Designing a small helical binder for a phosphonate transporter

The target, a phosphonate transporter from Pseudomonadota or possibly one domain of it: MSDVERDALPFGIVGFPADTTVQVYNATEARLSGLDRASVMGVPFFEAVAQCMNNFMVAQRFEEEPEIDDIVPYVLTLRMRPTKVRLRLLASPETARRYVLIER

The starting binder, 83 residues long: GLYSEEDLLDLLEHLFGEEVSREKIEEAAREAAESAEDPAGMTPREFNRGALRFVRKHGVKPPPHAGLQYDFIARRRAERAAQ

Predicted starting complex, target first:
Amino acid sequence: MSDVERDALPFGIVGFPADTTVQVYNATEARLSGLDRASVMGVPFFEAVAQCMNNFMVAQRFEEEPEIDDIVPYVLTLRMRPTKVRLRLLASPETARRYVLIER
Amino acid sequence: GLYSEEDLLDLLEHLFGEEVSREKIEEAAREAAESAEDPAGMTPREFNRGALRFVRKHGVKPPPHAGLQYDFIARRRAERAAQ
């Protein structure tokens, strides 16, 4: 799926390899998070972009589980504004890039 | 910042105290703290590992607000300091 196709989706998409540096950050997520794509690309996701997800529910699962396809009801805190979302966590041993999909 | 055994115990009791006995929660917090590389406390990674392993071992489901763990820990630390 191309960046153009990802930018058309109604939900946020974040993609990163094992070291968590952001490789994919679609227009939908940039708009809803209030963060520019350019400022996020190449930045460690859980340590520097989304510390609210640097916890046992999200970040730690990517550290310990080689294969994930799971929908997680989650309270997302961006700029101190709690929002109920559905996260979809995606990881596979067959691919280097992992994903967090954020449906608000 | 480093997390204490008590920080993990408080978090697990808050999230799962109605589903898992206090004794099992105390055991999990102690085991995670004993596994920490620094005797002064657990790194955030070690803390989160302990919590995730507890969740998997006991088959519990974290509520959606469990990701607010940092705010909860800060309040509990302040409460403990005030006695």

The site centers on a target loop carrying N54, N55, F56 and M57. Next to it lie Q60, R61 and an acidic patch of E63, E64 and E65, while P73, Y74 and V75 form a nearby strand. The starting binder lays its third helix along the loop and the acidic patch. Its following loop and fourth helix reach M57 and the strand, and its first helix touches F56.

All structures here are computed, and every verdict on binding is a prediction drawn from a modeled interface, with nothing measured. Each mutant is made from the incumbent, the best design so far, and compared with it. Mutations always refer to the binder.

Q: Is R49E predicted to sacrifice binding strength?

A: No, predicted strength is about preserved. In the binder's third helix, R49 forms a salt bridge with target E64, and glutamate puts a like charge there instead. Binder L52 also loses contact with that residue, while binder L68 gains contact with target V75. The bridge may be worth little, as is common for exposed charge pairs, or the new packing may offset its loss. The starting design remains the incumbent.

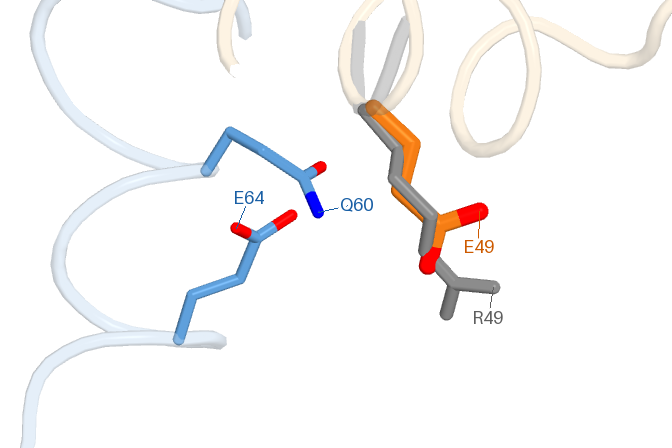
R49E beside target Q60 and E64, with the old side chain gray, the new one orange and target residues blue. Only one of the repeated predictions is pictured each time, with dashes for its possible hydrogen bonds; the text counts only contacts that most of the models share.

Q: Does R53T+G67K compromise recognition of the target in the model?

A: Yes, severely, and the mutant is set aside. Binder R53, in the third helix, only grazes target E64. Binder G67, in the fourth, lies in light contact with target C52, N55, M57 and Y74. The mutant cannot be placed reliably, so its contacts are unknown. A long, charged lysine may not fit where glycine has no side chain at all, but R53T could share the blame.

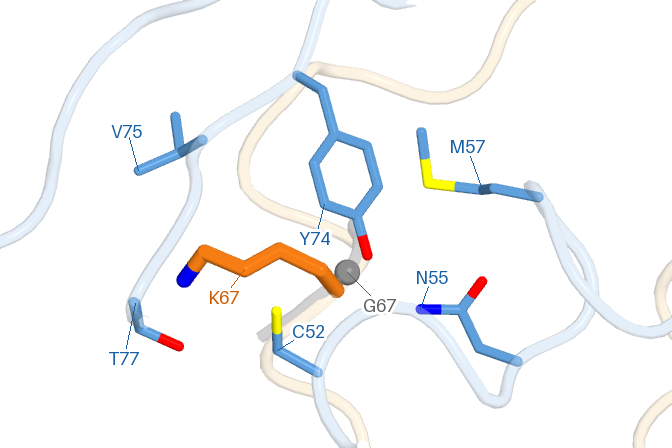
G67K with target C52, N55, M57, Y74, V75 and T77.

Q: Is the P62L mutant expected to bind the target worse?

A: Yes, far worse. P62 sits in the loop between the binder's third and fourth helices and rests against target F56 and M57. With leucine, no dependable binding position emerges. Leucine is also hydrophobic, so the likely loss is proline's compact ring and its restraint on the backbone. The binder keeps P62.

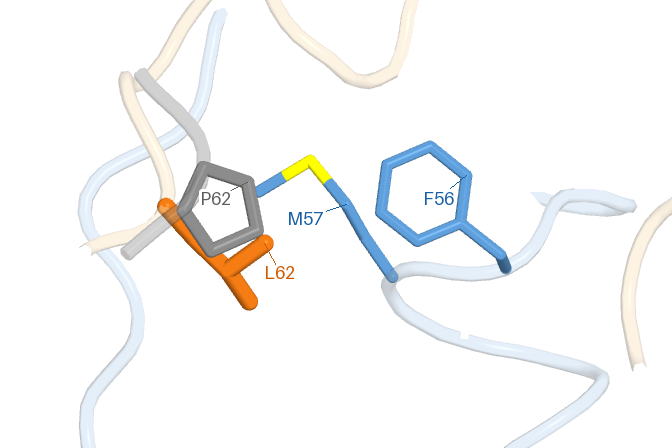
P62L with target F56 and M57.

Q: What is the predicted binding consequence of A51E+L68K?

A: Decline, and a steep one. Binder A51, in the third helix, packs against target F56, and binder L68, in the fourth, brushes target V75 and T77. The model finds no convincing arrangement for the mutant. Both mutations bring charge to largely nonpolar contacts, where shedding water would be costly, and either could be responsible. Neither is kept.

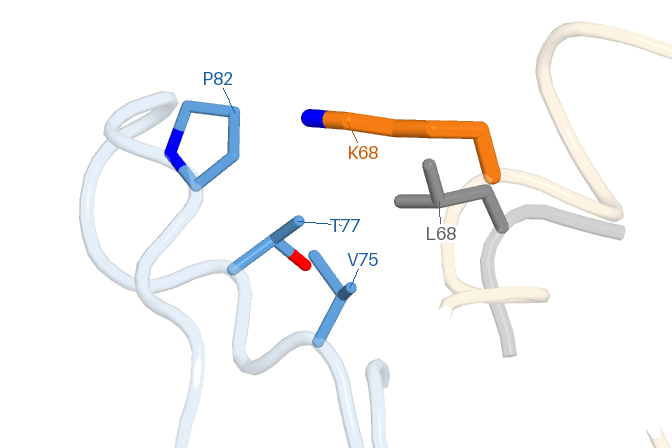
L68K with target V75, T77 and P82, the mutant laid onto the earlier design's pose.

Q: Would the model class P44H as affinity-enhancing, affinity-reducing or neutral?

A: Affinity-enhancing, by prediction. P44, early in the binder's third helix, has no lasting contact with the target. Histidine reaches target N54, packs against it and forms a hydrogen bond to its backbone. A ring that offers both a flat surface and a polar nitrogen suits an exposed loop, which plausibly explains the gain. P44H becomes the incumbent.

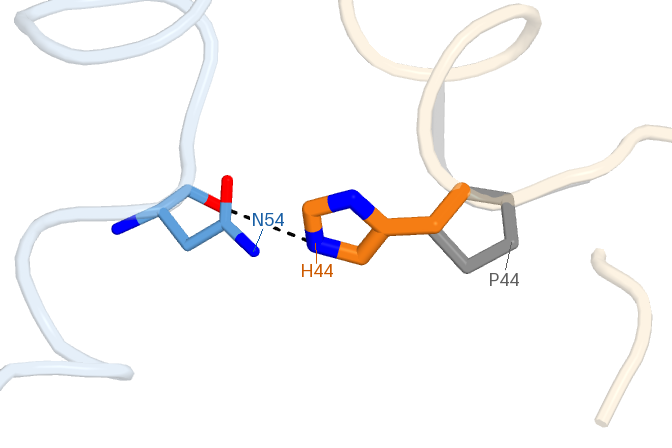
P44H with target N54.

Q: Is Q69V expected to sacrifice binding strength?

A: No, modeled strength stays about the same. In the incumbent, Q69 on the binder's fourth helix lies against target F56, and valine does likewise. The salt bridge from binder R49 to target E64, absent from the incumbent's model, reappears. Making position 69 nonpolar brings no evident benefit here, and the incumbent stands.

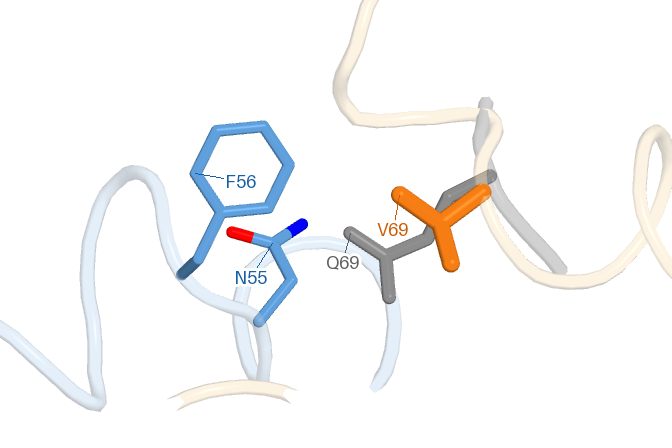
Q69V with target N55 and F56.

Q: Is R56K+Q69L predicted to compromise recognition of the target?

A: No, predicted recognition improves. At binder position 56, in the third helix, lysine keeps arginine's packing and salt bridge with target E65. At binder position 69, leucine keeps glutamine's contact with target F56. With the partners unchanged, the contacts do not explain the gain. Leucine favors helices more than valine does and may suit the aromatic ring, but neither mutation is tested alone. Both enter the new incumbent.

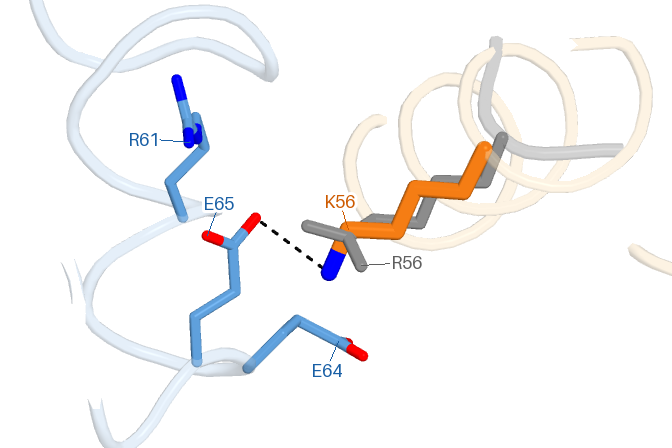
R56K with target R61, E64 and E65.

Q: Is the H65E+R77V mutant expected to bind the target worse?

A: No, it is predicted to bind better. Both positions lie in the binder's fourth helix. Residue 65 only skims target V75 before and after, and residue 77 has no persistent target contact in either form. The changes appear elsewhere: binder L11 now meets target F56, and binder Y70 packs against target N55 and F56, while binder A66 and L69 leave F56. The mutations may act indirectly, by changing how the helix settles, though their shares cannot be separated. This mutant takes over as incumbent.

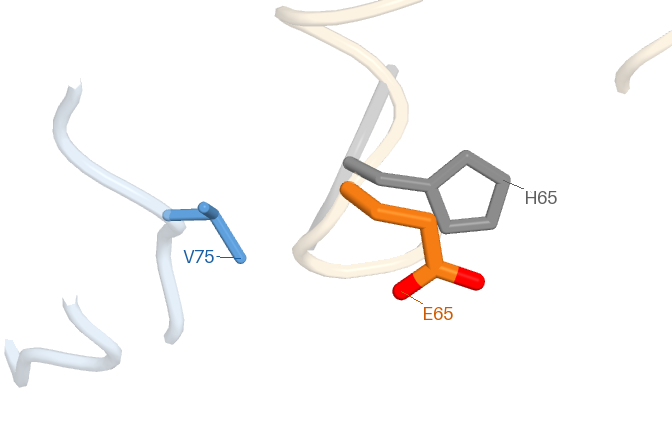
H65E with target V75.

Q: What verdict describes the predicted binding consequence of E27R+F72Q?

A: None. Binder positions 27, in the second helix, and 72, in the fourth, make no sustained target contact before or after. A charge reversal and the loss of an aromatic ring leave the prediction about level, probably because both lie outside the interface. The incumbent is unchanged.

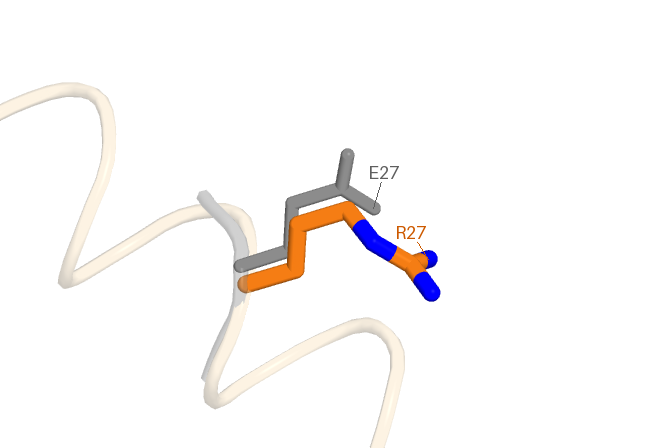
E27R, with no target residue close enough to be drawn.

Q: Is L15F predicted to be affinity-enhancing, affinity-reducing or neutral?

A: Affinity-reducing, in the model. L15, in the binder's first helix, lightly touches target F56 in the incumbent. Phenylalanine might seem a natural partner for that ring, yet it holds no steady contact with the target. The larger, stiffer side chain may fit poorly in this corner. L15 stays.

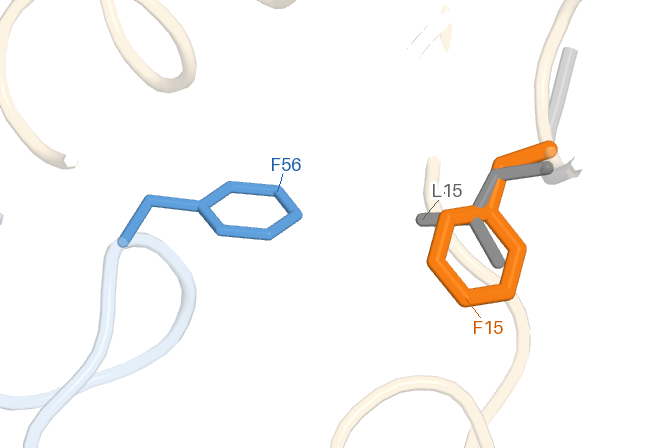
L15F with target F56.

Q: Does E65V+A66P sacrifice modeled binding strength?

A: Yes, a great deal of it. At the start of the binder's fourth helix, valine at 65 packs against target V75, which glutamate barely reaches. Proline at 66 keeps alanine's contact with target M57 and adds target Y74. These added contacts do not account for the decline. Proline may constrain the backbone unhelpfully, or losing glutamate may unsettle the helix, whose first turn favors negative charge. Both mutations are dropped.

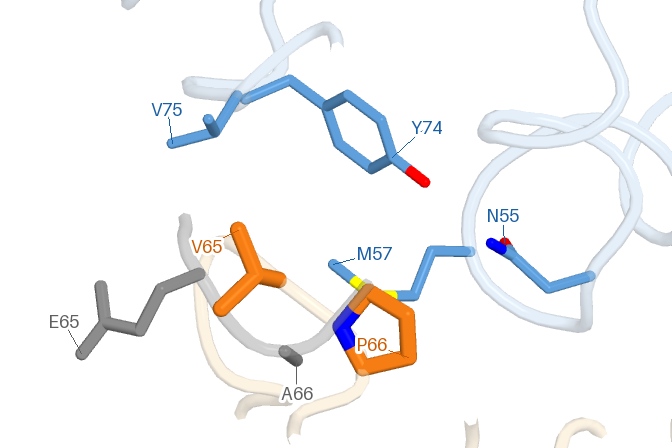
E65V+A66P with target N55, M57, Y74 and V75.

Q: Is R45M+L68W expected to compromise recognition of the target?

A: Yes, predicted recognition suffers badly. In the binder's third helix, R45 forms a salt bridge with target E63, whereas uncharged methionine merely brushes target Q60. Binder L68 now packs on target V75, and tryptophan extends that contact to target T77 and P82. Meanwhile, binder N48 loses its hydrogen bond to the backbone of target F56. The lost polar contacts may outweigh the wider packing, or the bulky ring may shift the binder. The incumbent holds.

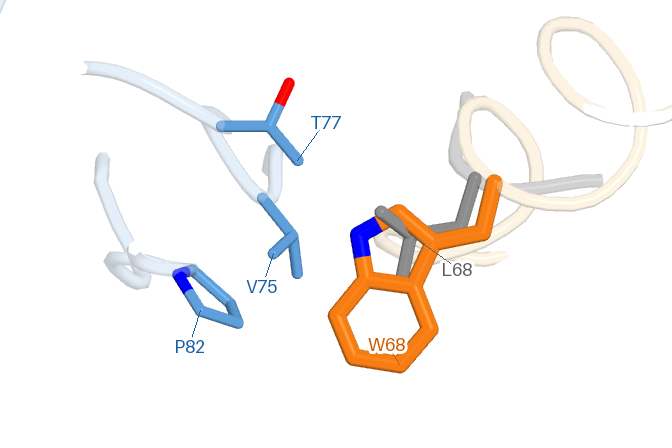
L68W with target V75, T77 and P82.

Q: Is the A51P+A66V mutant predicted to bind the target worse?

A: Yes, much worse. Proline at binder position 51 still touches target F56, as alanine does. Valine at 66 keeps target M57 and adds F56, and binder E65 gains packing on target V75. However, binder L11 and N48 both lose their packing on target F56, and N48 loses its backbone hydrogen bond too. Proline within the third helix could distort it, and valine could crowd the target loop. Both alanines are retained.

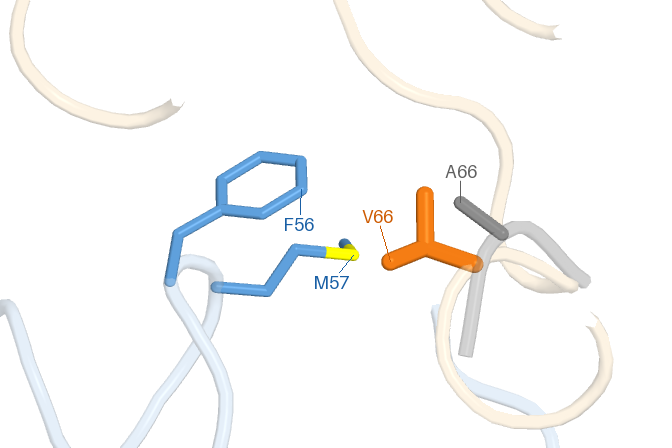
A66V with target F56 and M57.

Q: What does the model predict for binding with A51N+K56L?

A: Decline, by a wide margin. Asparagine at binder position 51 still meets target F56, but sets a polar amide against a nonpolar ring, and binder L11 loses its contact there. Leucine at binder position 56 gives up both the packing and the salt bridge that lysine makes with target E65. Either change could be costly, and neither is carried forward.

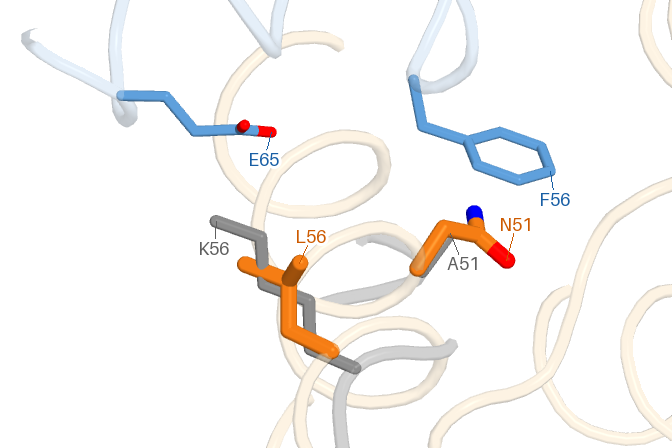
A51N+K56L with target F56 and E65.

Q: Does the prediction make L15I+N48Y affinity-enhancing, affinity-reducing or neutral?

A: Strongly affinity-reducing, as modeled. Isoleucine at binder position 15 packs on target F56, which leucine only grazes. N48, in the binder's third helix, fits against target N55, F56 and Q60 and forms a hydrogen bond to the F56 backbone. Tyrosine keeps the N55 and F56 packing but loses Q60 and the hydrogen bond, and binder A66 leaves target M57. Losing the short, well-placed amide is the likelier cause, though it is not isolated. The incumbent remains.

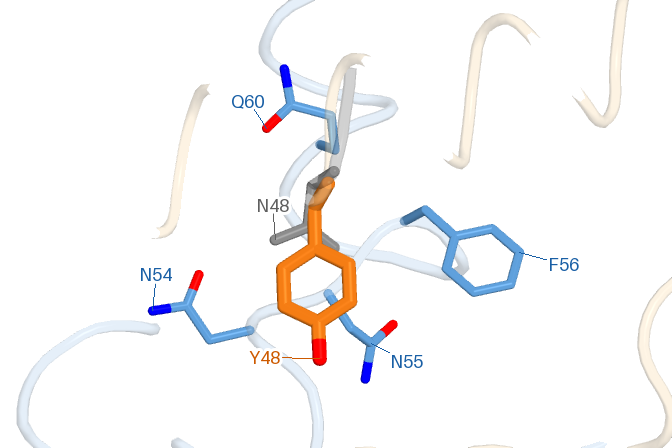
N48Y with target N54, N55, F56 and Q60.

Q: Is L52K+G67F predicted to sacrifice binding strength?

A: Yes, the predicted loss is large. L52, in the binder's third helix, lies across target Q60, R61 and E64, while binder G67 sits just touching target N55, M57 and Y74. The model cannot position this mutant with confidence. Lysine might pair with target E64, but it would also approach the positive R61 and give up leucine's branched surface. Phenylalanine may be too large for position 67, as lysine may be in the earlier mutant. The pair is rejected.

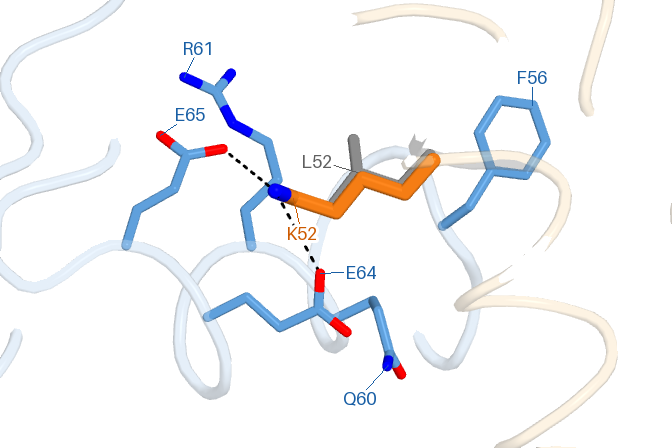
L52K with target F56, Q60, R61, E64 and E65.

The best design overall carries P44H+R56K+H65E+Q69L+R77V. It is predicted to bind far better than the starting binder, and its interface is modeled with confidence.

Its sequence: GLYSEEDLLDLLEHLFGEEVSREKIEEAAREAAESAEDPAGMTHREFNRGALRFVKKHGVKPPPEAGLLYDFIARRVAERAAQ

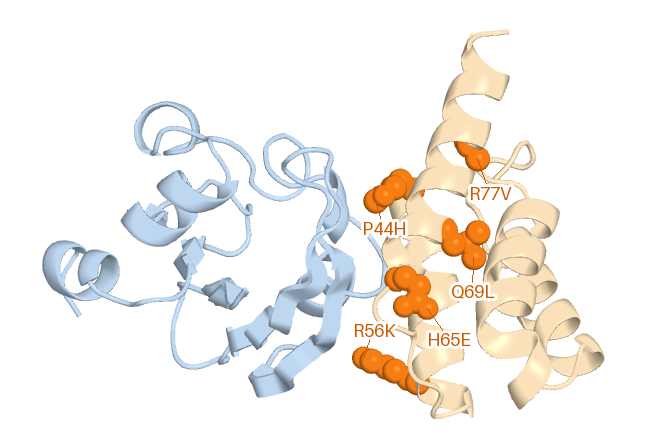
The final complex, with the target pale blue, the binder pale orange and the side chains that differ from the start as orange spheres.

What the predictions favor is a close, mostly nonpolar fit around target F56 and M57, supplied by binder L11, A51, V55, P62, A66 and Y70. Proline is preferred to leucine at binder position 62, and leucine to phenylalanine at 15. Small residues appear best at 51, 66 and 67, although every replacement there comes paired with another mutation. Along the target strand, binder P64 packs on P73 and Y74 and makes a backbone hydrogen bond with V75, which binder L68 also covers.

The backbone of the target loop calls for polar partners: binder H44 for target N54, and binder N48 for target F56. Binder L52 provides a nonpolar surface across target Q60, R61 and E64. Positive charges at binder positions 45 and 56 pair with target E63 and E65, while the charge at binder position 49 seems dispensable. The predictions argue against charge or extra bulk at the snug nonpolar positions, proline within the third helix, and trading hydrogen bonds or the bridges to target E63 and E65 for more hydrophobic surface.